A threonine on an exposed strand marked the binding site, offering its backbone for hydrogen bonding between a lysine-rich patch and a largely hydrophobic helical face. It belonged to the target, a transcriptional coactivator p15 (PC4) C-terminal domain-containing protein from unclassified Candidatus Rokubacteria.

Target sequence: MDQLITTIEKNADEEIRVSLREYKGHPYIDIRLYWKPPEGEPGPTKKGVTLNPELFPALKKAMGALEAALVKAKLIDEES

Starting minibinder, 87 residues: GEEEEYEELIDRLISFSDEDLEELKRLFRNGTEESFEKVGKKYANKPGSAAIGKAFGEAFLKAESYEEKAALIVLFALYLIIYSDDE

Modelled complex:
Amino acid sequence: MDQLITTIEKNADEEIRVSLREYKGHPYIDIRLYWKPPEGEPGPTKKGVTLNPELFPALKKAMGALEAALVKAKLIDEES
Amino acid sequence: GEEEEYEELIDRLISFSDEDLEELKRLFRNGTEESFEKVGKKYANKPGSAAIGKAFGEAFLKAESYEEKAALIVLFALYLIIYSDDE
Repeated sequence: MDQLITTIEKNADEEIRVSLREYKGHPYIDIRLYWKPPEGEPGPTKKGVTLNPELFPALKKAMGALEAALVKAKLIDEES
Repeated sequence: GEEEEYEELIDRLISFSDEDLEELKRLFRNGTEESFEKVGKKYANKPGSAAIGKAFGEAFLKAESYEEKAALIVLFALYLIIYSDDE
């Protein structure tokens, strides 16, 4: 089943879609750049990633490590 | 081995041009903070992109498994996608 989870606005001509998709009975997460035509529905581009949901624990750990590195480099704030 | 299996997984998880994908696979095999920094600057080309790339590299080098390293490459690719077209 193809299910749009959320859309992240990038600019007037592009958006990023997070979708839950299925291939041969196996779910996967697709995060992909879509172009927005003047009329009609947005269309997918070749720029994107797919994620096996079984990798989710590793993704959470990876995001935590990334957050720590970004805070250390003072690229984002975590404190007041 | 396991490294090669996750390298092939990166191939399936990231939809880039062949040239760009090979650069991400090189990061997975031999990445350093400097190489992530250079890739960040090259593909995103915005103020702070080099520093963000370096942060990805730091996290990548600290990762304890090839699964976590592959996950960081996927996240880095996503970052590059979001910022690749800005001026």

All structures and outcomes here were computed predictions, and binding was never measured. Each trial made replacements in the running best binder, and these were carried forward only if the variant ranked higher.

## Trial 1: positions 64 and 75

Glu64 to Val with Leu75 to Gln ranked lower than the start. Binder Leu75 had nestled against target Leu59, Ala62 and Met63, while Glu64 had no regular partner. The variant could not be placed reliably, plausibly because an amide suited that hydrophobic patch poorly.

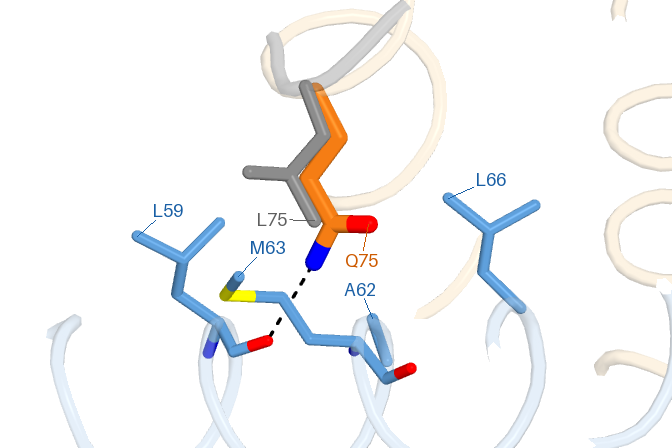
Leu75 to Gln, with the old side chain gray, the new one orange, and target Leu59, Ala62, Met63 and Leu66 blue. The close-ups each come from a single predicted structure, whose polar contacts are dashed; the description keeps to bonds found in a majority of the models.

## Trial 2: positions 13 and 87

Leu13 to Thr with Glu87 to Gln was predicted to bind more tightly and became the running best. In the binder's first helix, Thr13 kept the backbone pairing with target Thr50, added hydrogen bonding to it and touched neighboring Leu51. Position 87 made no lasting contact, so the small, polar threonine was the likelier contributor.

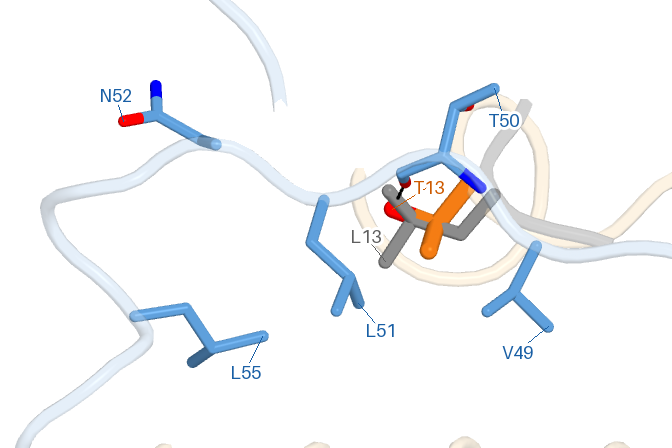
Leu13 to Thr beside target Val49, Thr50 and Leu51.

## Trial 3: position 13

Thr13 to Asn ranked about the same. Asparagine rested against target Arg32 and Thr50 without threonine's hydrogen bonds, suggesting that those bonds were not essential.

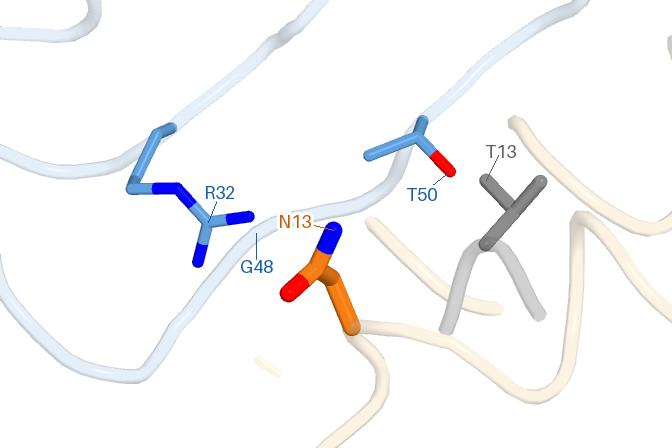
Thr13 to Asn near target Arg32 and Thr50, with the old binder laid onto the new pose.

## Trial 4: positions 33 and 74

Glu33 to Lys with Val74 to Ile was predicted to bind far more weakly. Position 33 stayed out of the interface. In the fifth helix, Val74 had met target Val49 and Leu51, but isoleucine retained only Leu51, and binder Glu58 lost target Ala69 and Lys72. The extra bulk may have shifted the binder.

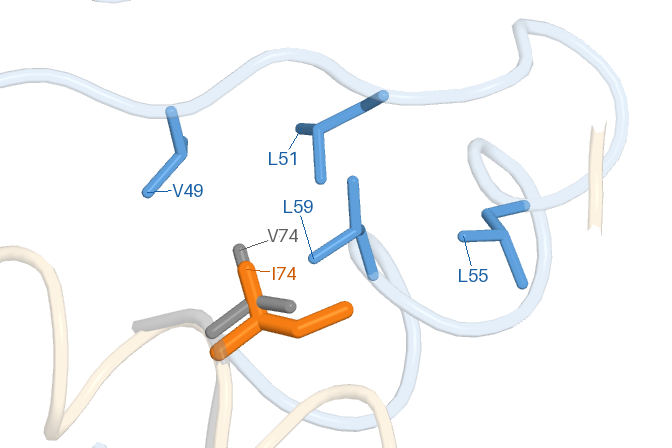
Val74 to Ile among target Val49, Leu51, Leu55 and Leu59.

## Trial 5: positions 58 and 87

With Glu58 to Asp and Gln87 to His, predicted affinity decreased. Glu58, in the fourth helix, had lain against target Ala69 and formed a salt bridge with target Lys72. Aspartate only grazed Ala69, apparently lacking the reach, while position 87 remained unengaged.

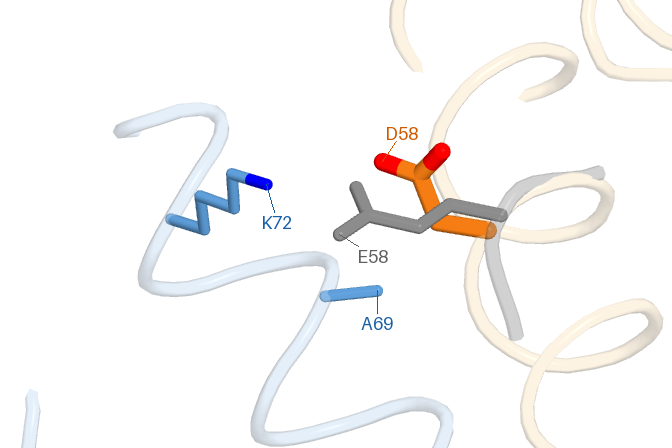
Glu58 to Asp opposite target Ala69 and Lys72.

## Trial 6: positions 56 and 75

Phe56 to Tyr with Leu75 to Arg ranked far lower. The original side chains had covered target Leu66 and the patch around Met63, respectively, and the variant yielded no trustworthy binding geometry. Burying a hydroxyl and a charge there was probably costly, though their effects could not be separated.

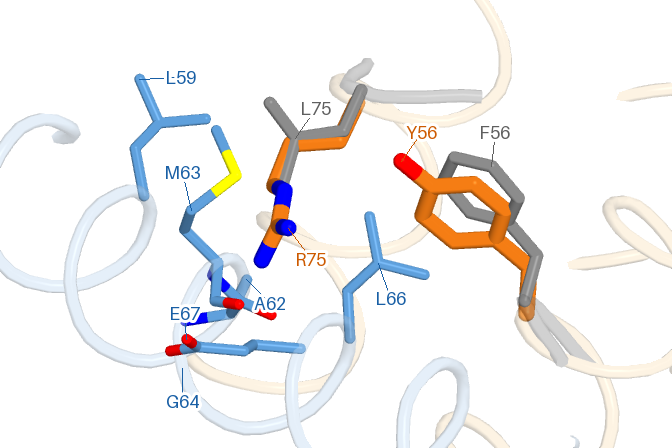
Leu75 to Arg and Phe56 to Tyr, laid onto the earlier pose, near target Leu59, Met63 and Leu66.

## Trial 7: positions 15 and 58

Ser15 to Asn with Glu58 to Thr left predicted affinity essentially unchanged. Loop residue Ser15 had only brushed target Lys46 and Gly48, whereas asparagine hydrogen-bonded to their backbones. Thr58 kept target Ala69 but gave up the salt bridge. Either the changes offset each other or the bridge mattered little.

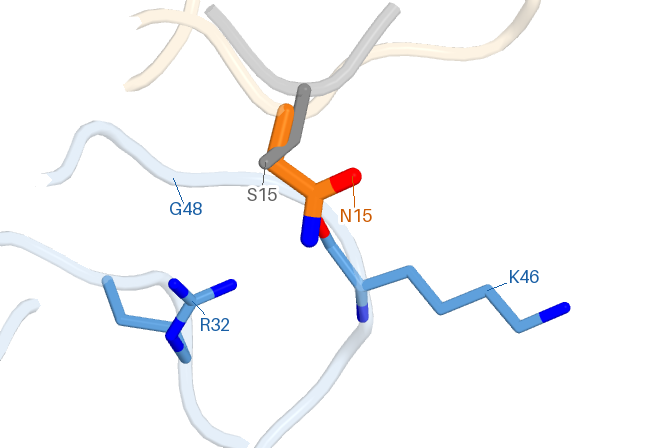
Ser15 to Asn beside target Arg32, Lys46 and Gly48.

## Trial 8: position 70

Ala70 to Phe was predicted to boost binding and was carried forward. Alanine had made no consistent contact, but the aromatic ring reached from the fifth helix to target Leu55, which binder Leu9 no longer touched. Better cover for that hydrophobic side chain probably explained the gain.

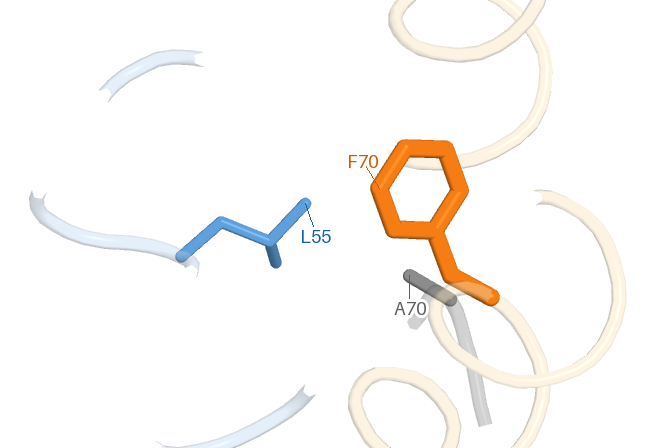
Ala70 to Phe next to target Leu55.

## Trial 9: positions 16 and 82

Phe16 to Val with Ile82 to Gln ranked higher, giving a new running best. At the end of the fifth helix, glutamine preserved isoleucine's contact with target Ile16, leaned on target Lys10 and hydrogen-bonded to the backbone of adjacent Glu9. Its long, polar-tipped side chain seemed suited to this strand. Position 16 lost only a glancing contact with target Lys46, but may also have contributed.

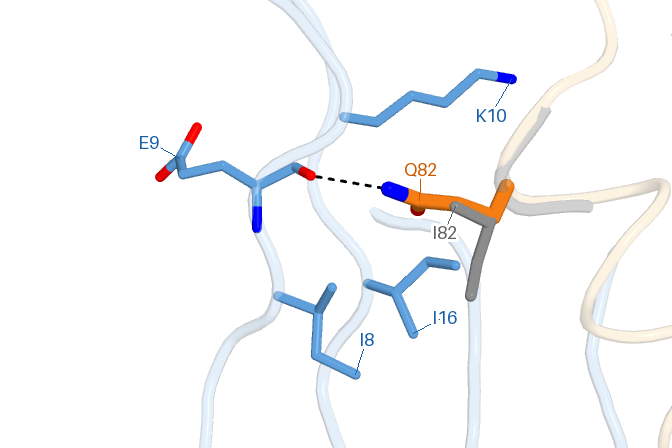
Ile82 to Gln beside target Glu9, Lys10 and Ile16.

## Trial 10: position 51

Ala51 to Ser made no appreciable difference to the ranking. Both small side chains touched the target's Leu75, so a hydroxyl appeared to be tolerated there without adding anything.

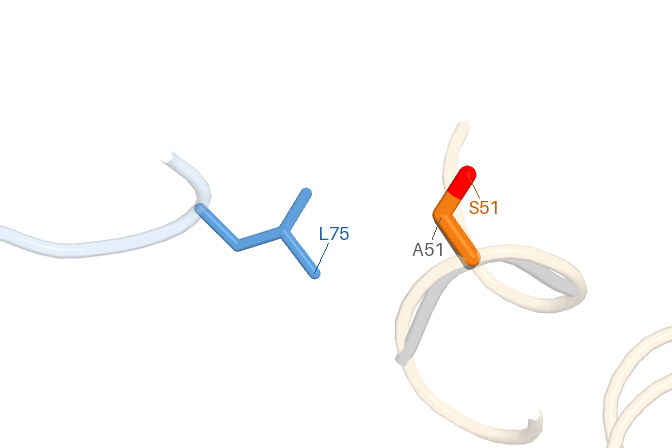
Ala51 to Ser next to target Leu75.

## Trial 11: positions 13 and 58

Thr13 to Arg with Glu58 to Trp was expected to bind about as well as the running best. Arginine retained the backbone pairing with target Thr50 and lay against that residue instead of Leu51. Tryptophan covered target Ala69 and Lys72 without a salt bridge, hinting that contact mattered more than charge.

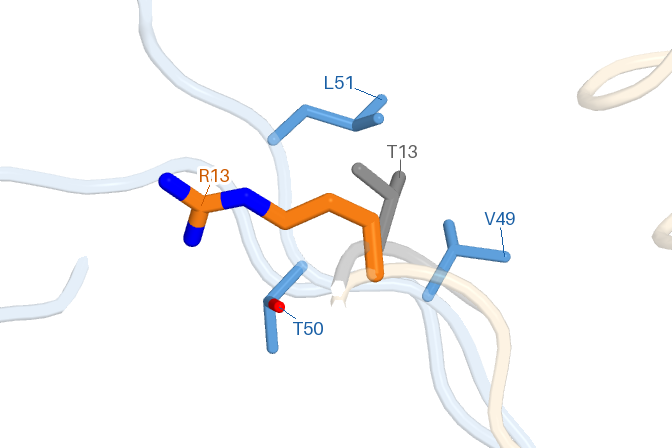
Thr13 to Arg along target Val49, Thr50 and Leu51.

## Trial 12: positions 15 and 82

Ser15 to Glu with Gln82 to Asp was predicted to diminish binding. Glu15 kept the backbone bond to target Gly48 and added a salt bridge with target Arg32. Asp82 still met target Ile16 and bonded to Lys10 through its backbone, but lost the bond to target Glu9, perhaps because a carboxylate cannot donate hydrogen bonds as an amide does.

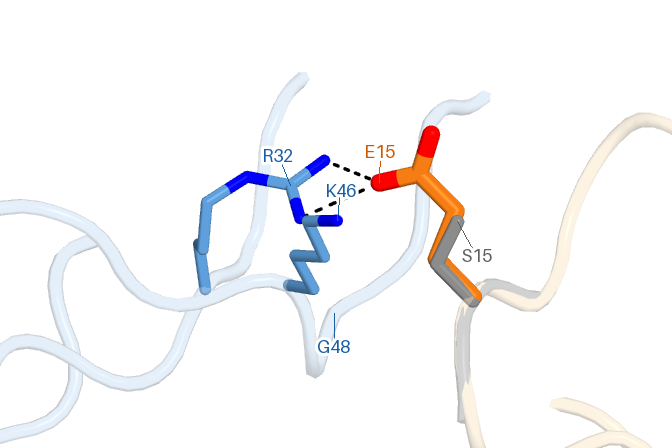
Ser15 to Glu near target Arg32, Lys46 and Gly48.

## Trial 13: positions 14 and 74

Ile14 to Trp with Val74 to Ile was expected to be a much weaker binder. Loop residue Ile14 had rested on target Val49, whereas tryptophan found no stable partner. Ile74 kept target Val49 and Leu51 but lost Leu59. Both replacements added bulk where space was probably tight.

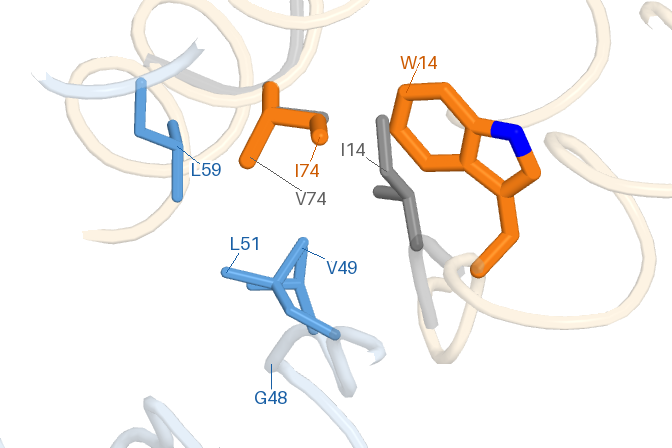
Val74 to Ile and Ile14 to Trp around target Val49, Leu51 and Leu59.

## Trial 14: position 78

With Leu78 to Phe, predicted affinity decreased sharply. Leucine had fitted against target Ile31 and Val49, and the ring additionally reached Ile16, Arg32 and Gly48. However, binder Thr13, Ile52 and Ile81 lost contacts, suggesting that the larger side chain wedged the surfaces apart elsewhere.

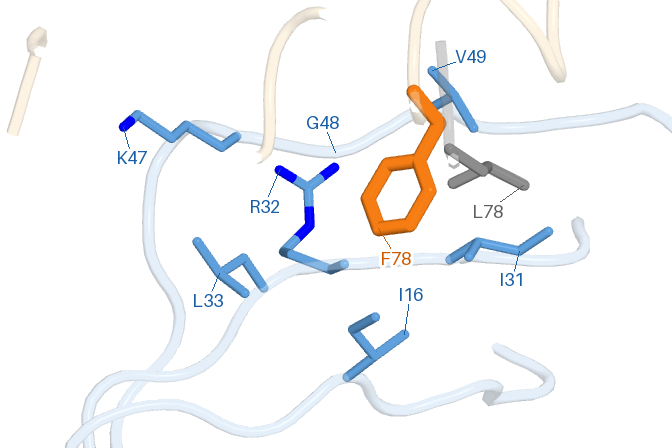
Leu78 to Phe among target Ile16, Ile31, Arg32, Gly48 and Val49.

## Trial 15: positions 51 and 68

Ala51 to Lys with Glu68 to Val ranked roughly level with the running best. Lys51 still touched target Leu75. Val68 stayed against target Lys61, exchanging the salt bridge for a nonpolar contact with neighboring Ala62 that may have compensated.

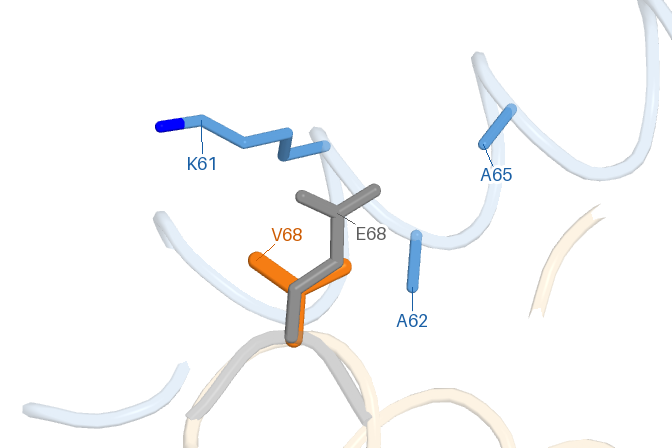
Glu68 to Val opposite target Lys61, Ala62 and Ala65.

## Trial 16: positions 13 and 82

Thr13 to Asn with Gln82 to Ile was predicted to bind more weakly. Asn13 hydrogen-bonded to target Thr50 but left Leu51, while Ile82 kept target Ile16 and lost Glu9 and Lys10. Since Asn13 alone had been neutral earlier, losing glutamine was the likelier cause.

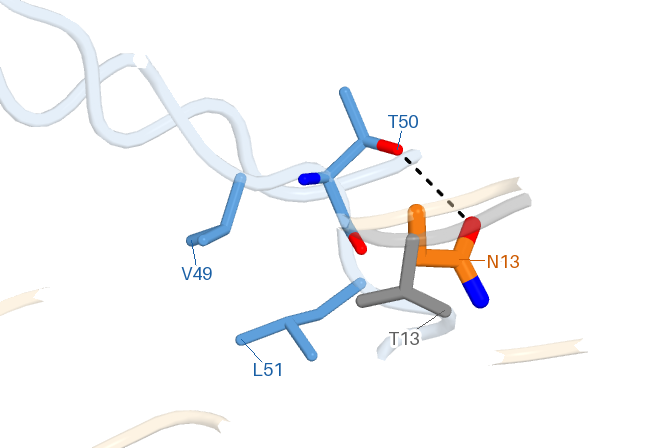
Thr13 to Asn along target Val49, Thr50 and Leu51.

## Trial 17: positions 15 and 59

Ser15 to Glu with Ala59 to Met ranked lower. Glu15 again paired with target Arg32. Methionine extended alanine's contact with target Ala65 to Leu66, but binder Ala55 lost target Ala69 and Leu70. Crowding between the helices was plausible, though a cost from Glu15 could not be excluded.

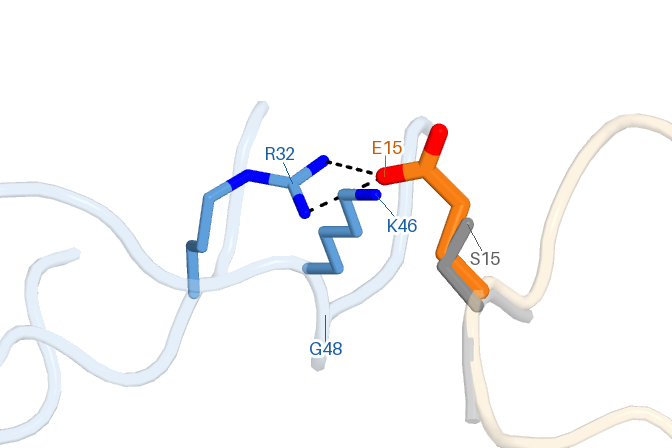
Ser15 to Glu beside target Arg32, Lys46 and Gly48.

## The final design

The overall best came from trial 9 and ranked far higher than the start. It carried Leu13 to Thr, Phe16 to Val, Ala70 to Phe, Ile82 to Gln and Glu87 to Gln.

Final sequence: GEEEEYEELIDRTISVSDEDLEELKRLFRNGTEESFEKVGKKYANKPGSAAIGKAFGEAFLKAESYEEKFALIVLFALYLIQYSDDQ

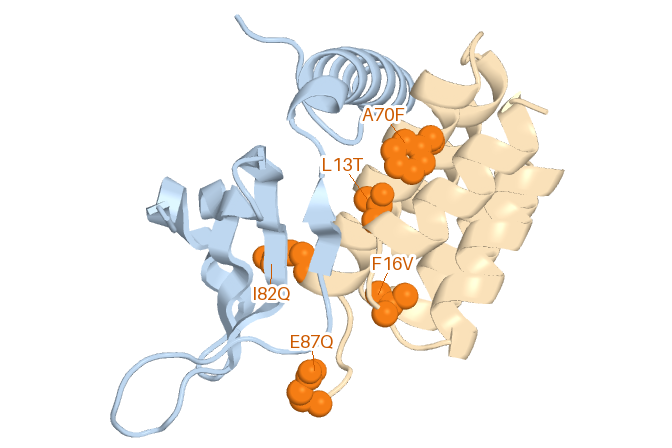
The final complex, with the target pale blue, the binder pale orange and side chains that differ from the start as orange spheres.

## What the target wanted

The predictions favored a closely fitted hydrophobic core: binder Ile14, Val74 and Leu78 around target Val49, and binder Phe56 and Leu75 against the target helix. An aromatic ring at binder position 70, reaching target Leu55, was the only gain traced to a single replacement.

Around that core, they favored backbone pairing from binder positions 13 and 15 to target Thr50 and Gly48, a polar residue such as threonine at 13, and glutamine at 82 to reach the backbone of target Glu9. Binder positions 51 and 68 were tolerant, as was 58 when it stayed against target Ala69.

They disfavored phenylalanine at binder position 78 and, on the evidence of paired replacements, extra bulk at 14, 59 or 74, added polarity at 56 or 75, aspartate at 58 or 82, and glutamate at 15. An added contact or salt bridge did not ensure tighter predicted binding when the fit suffered elsewhere.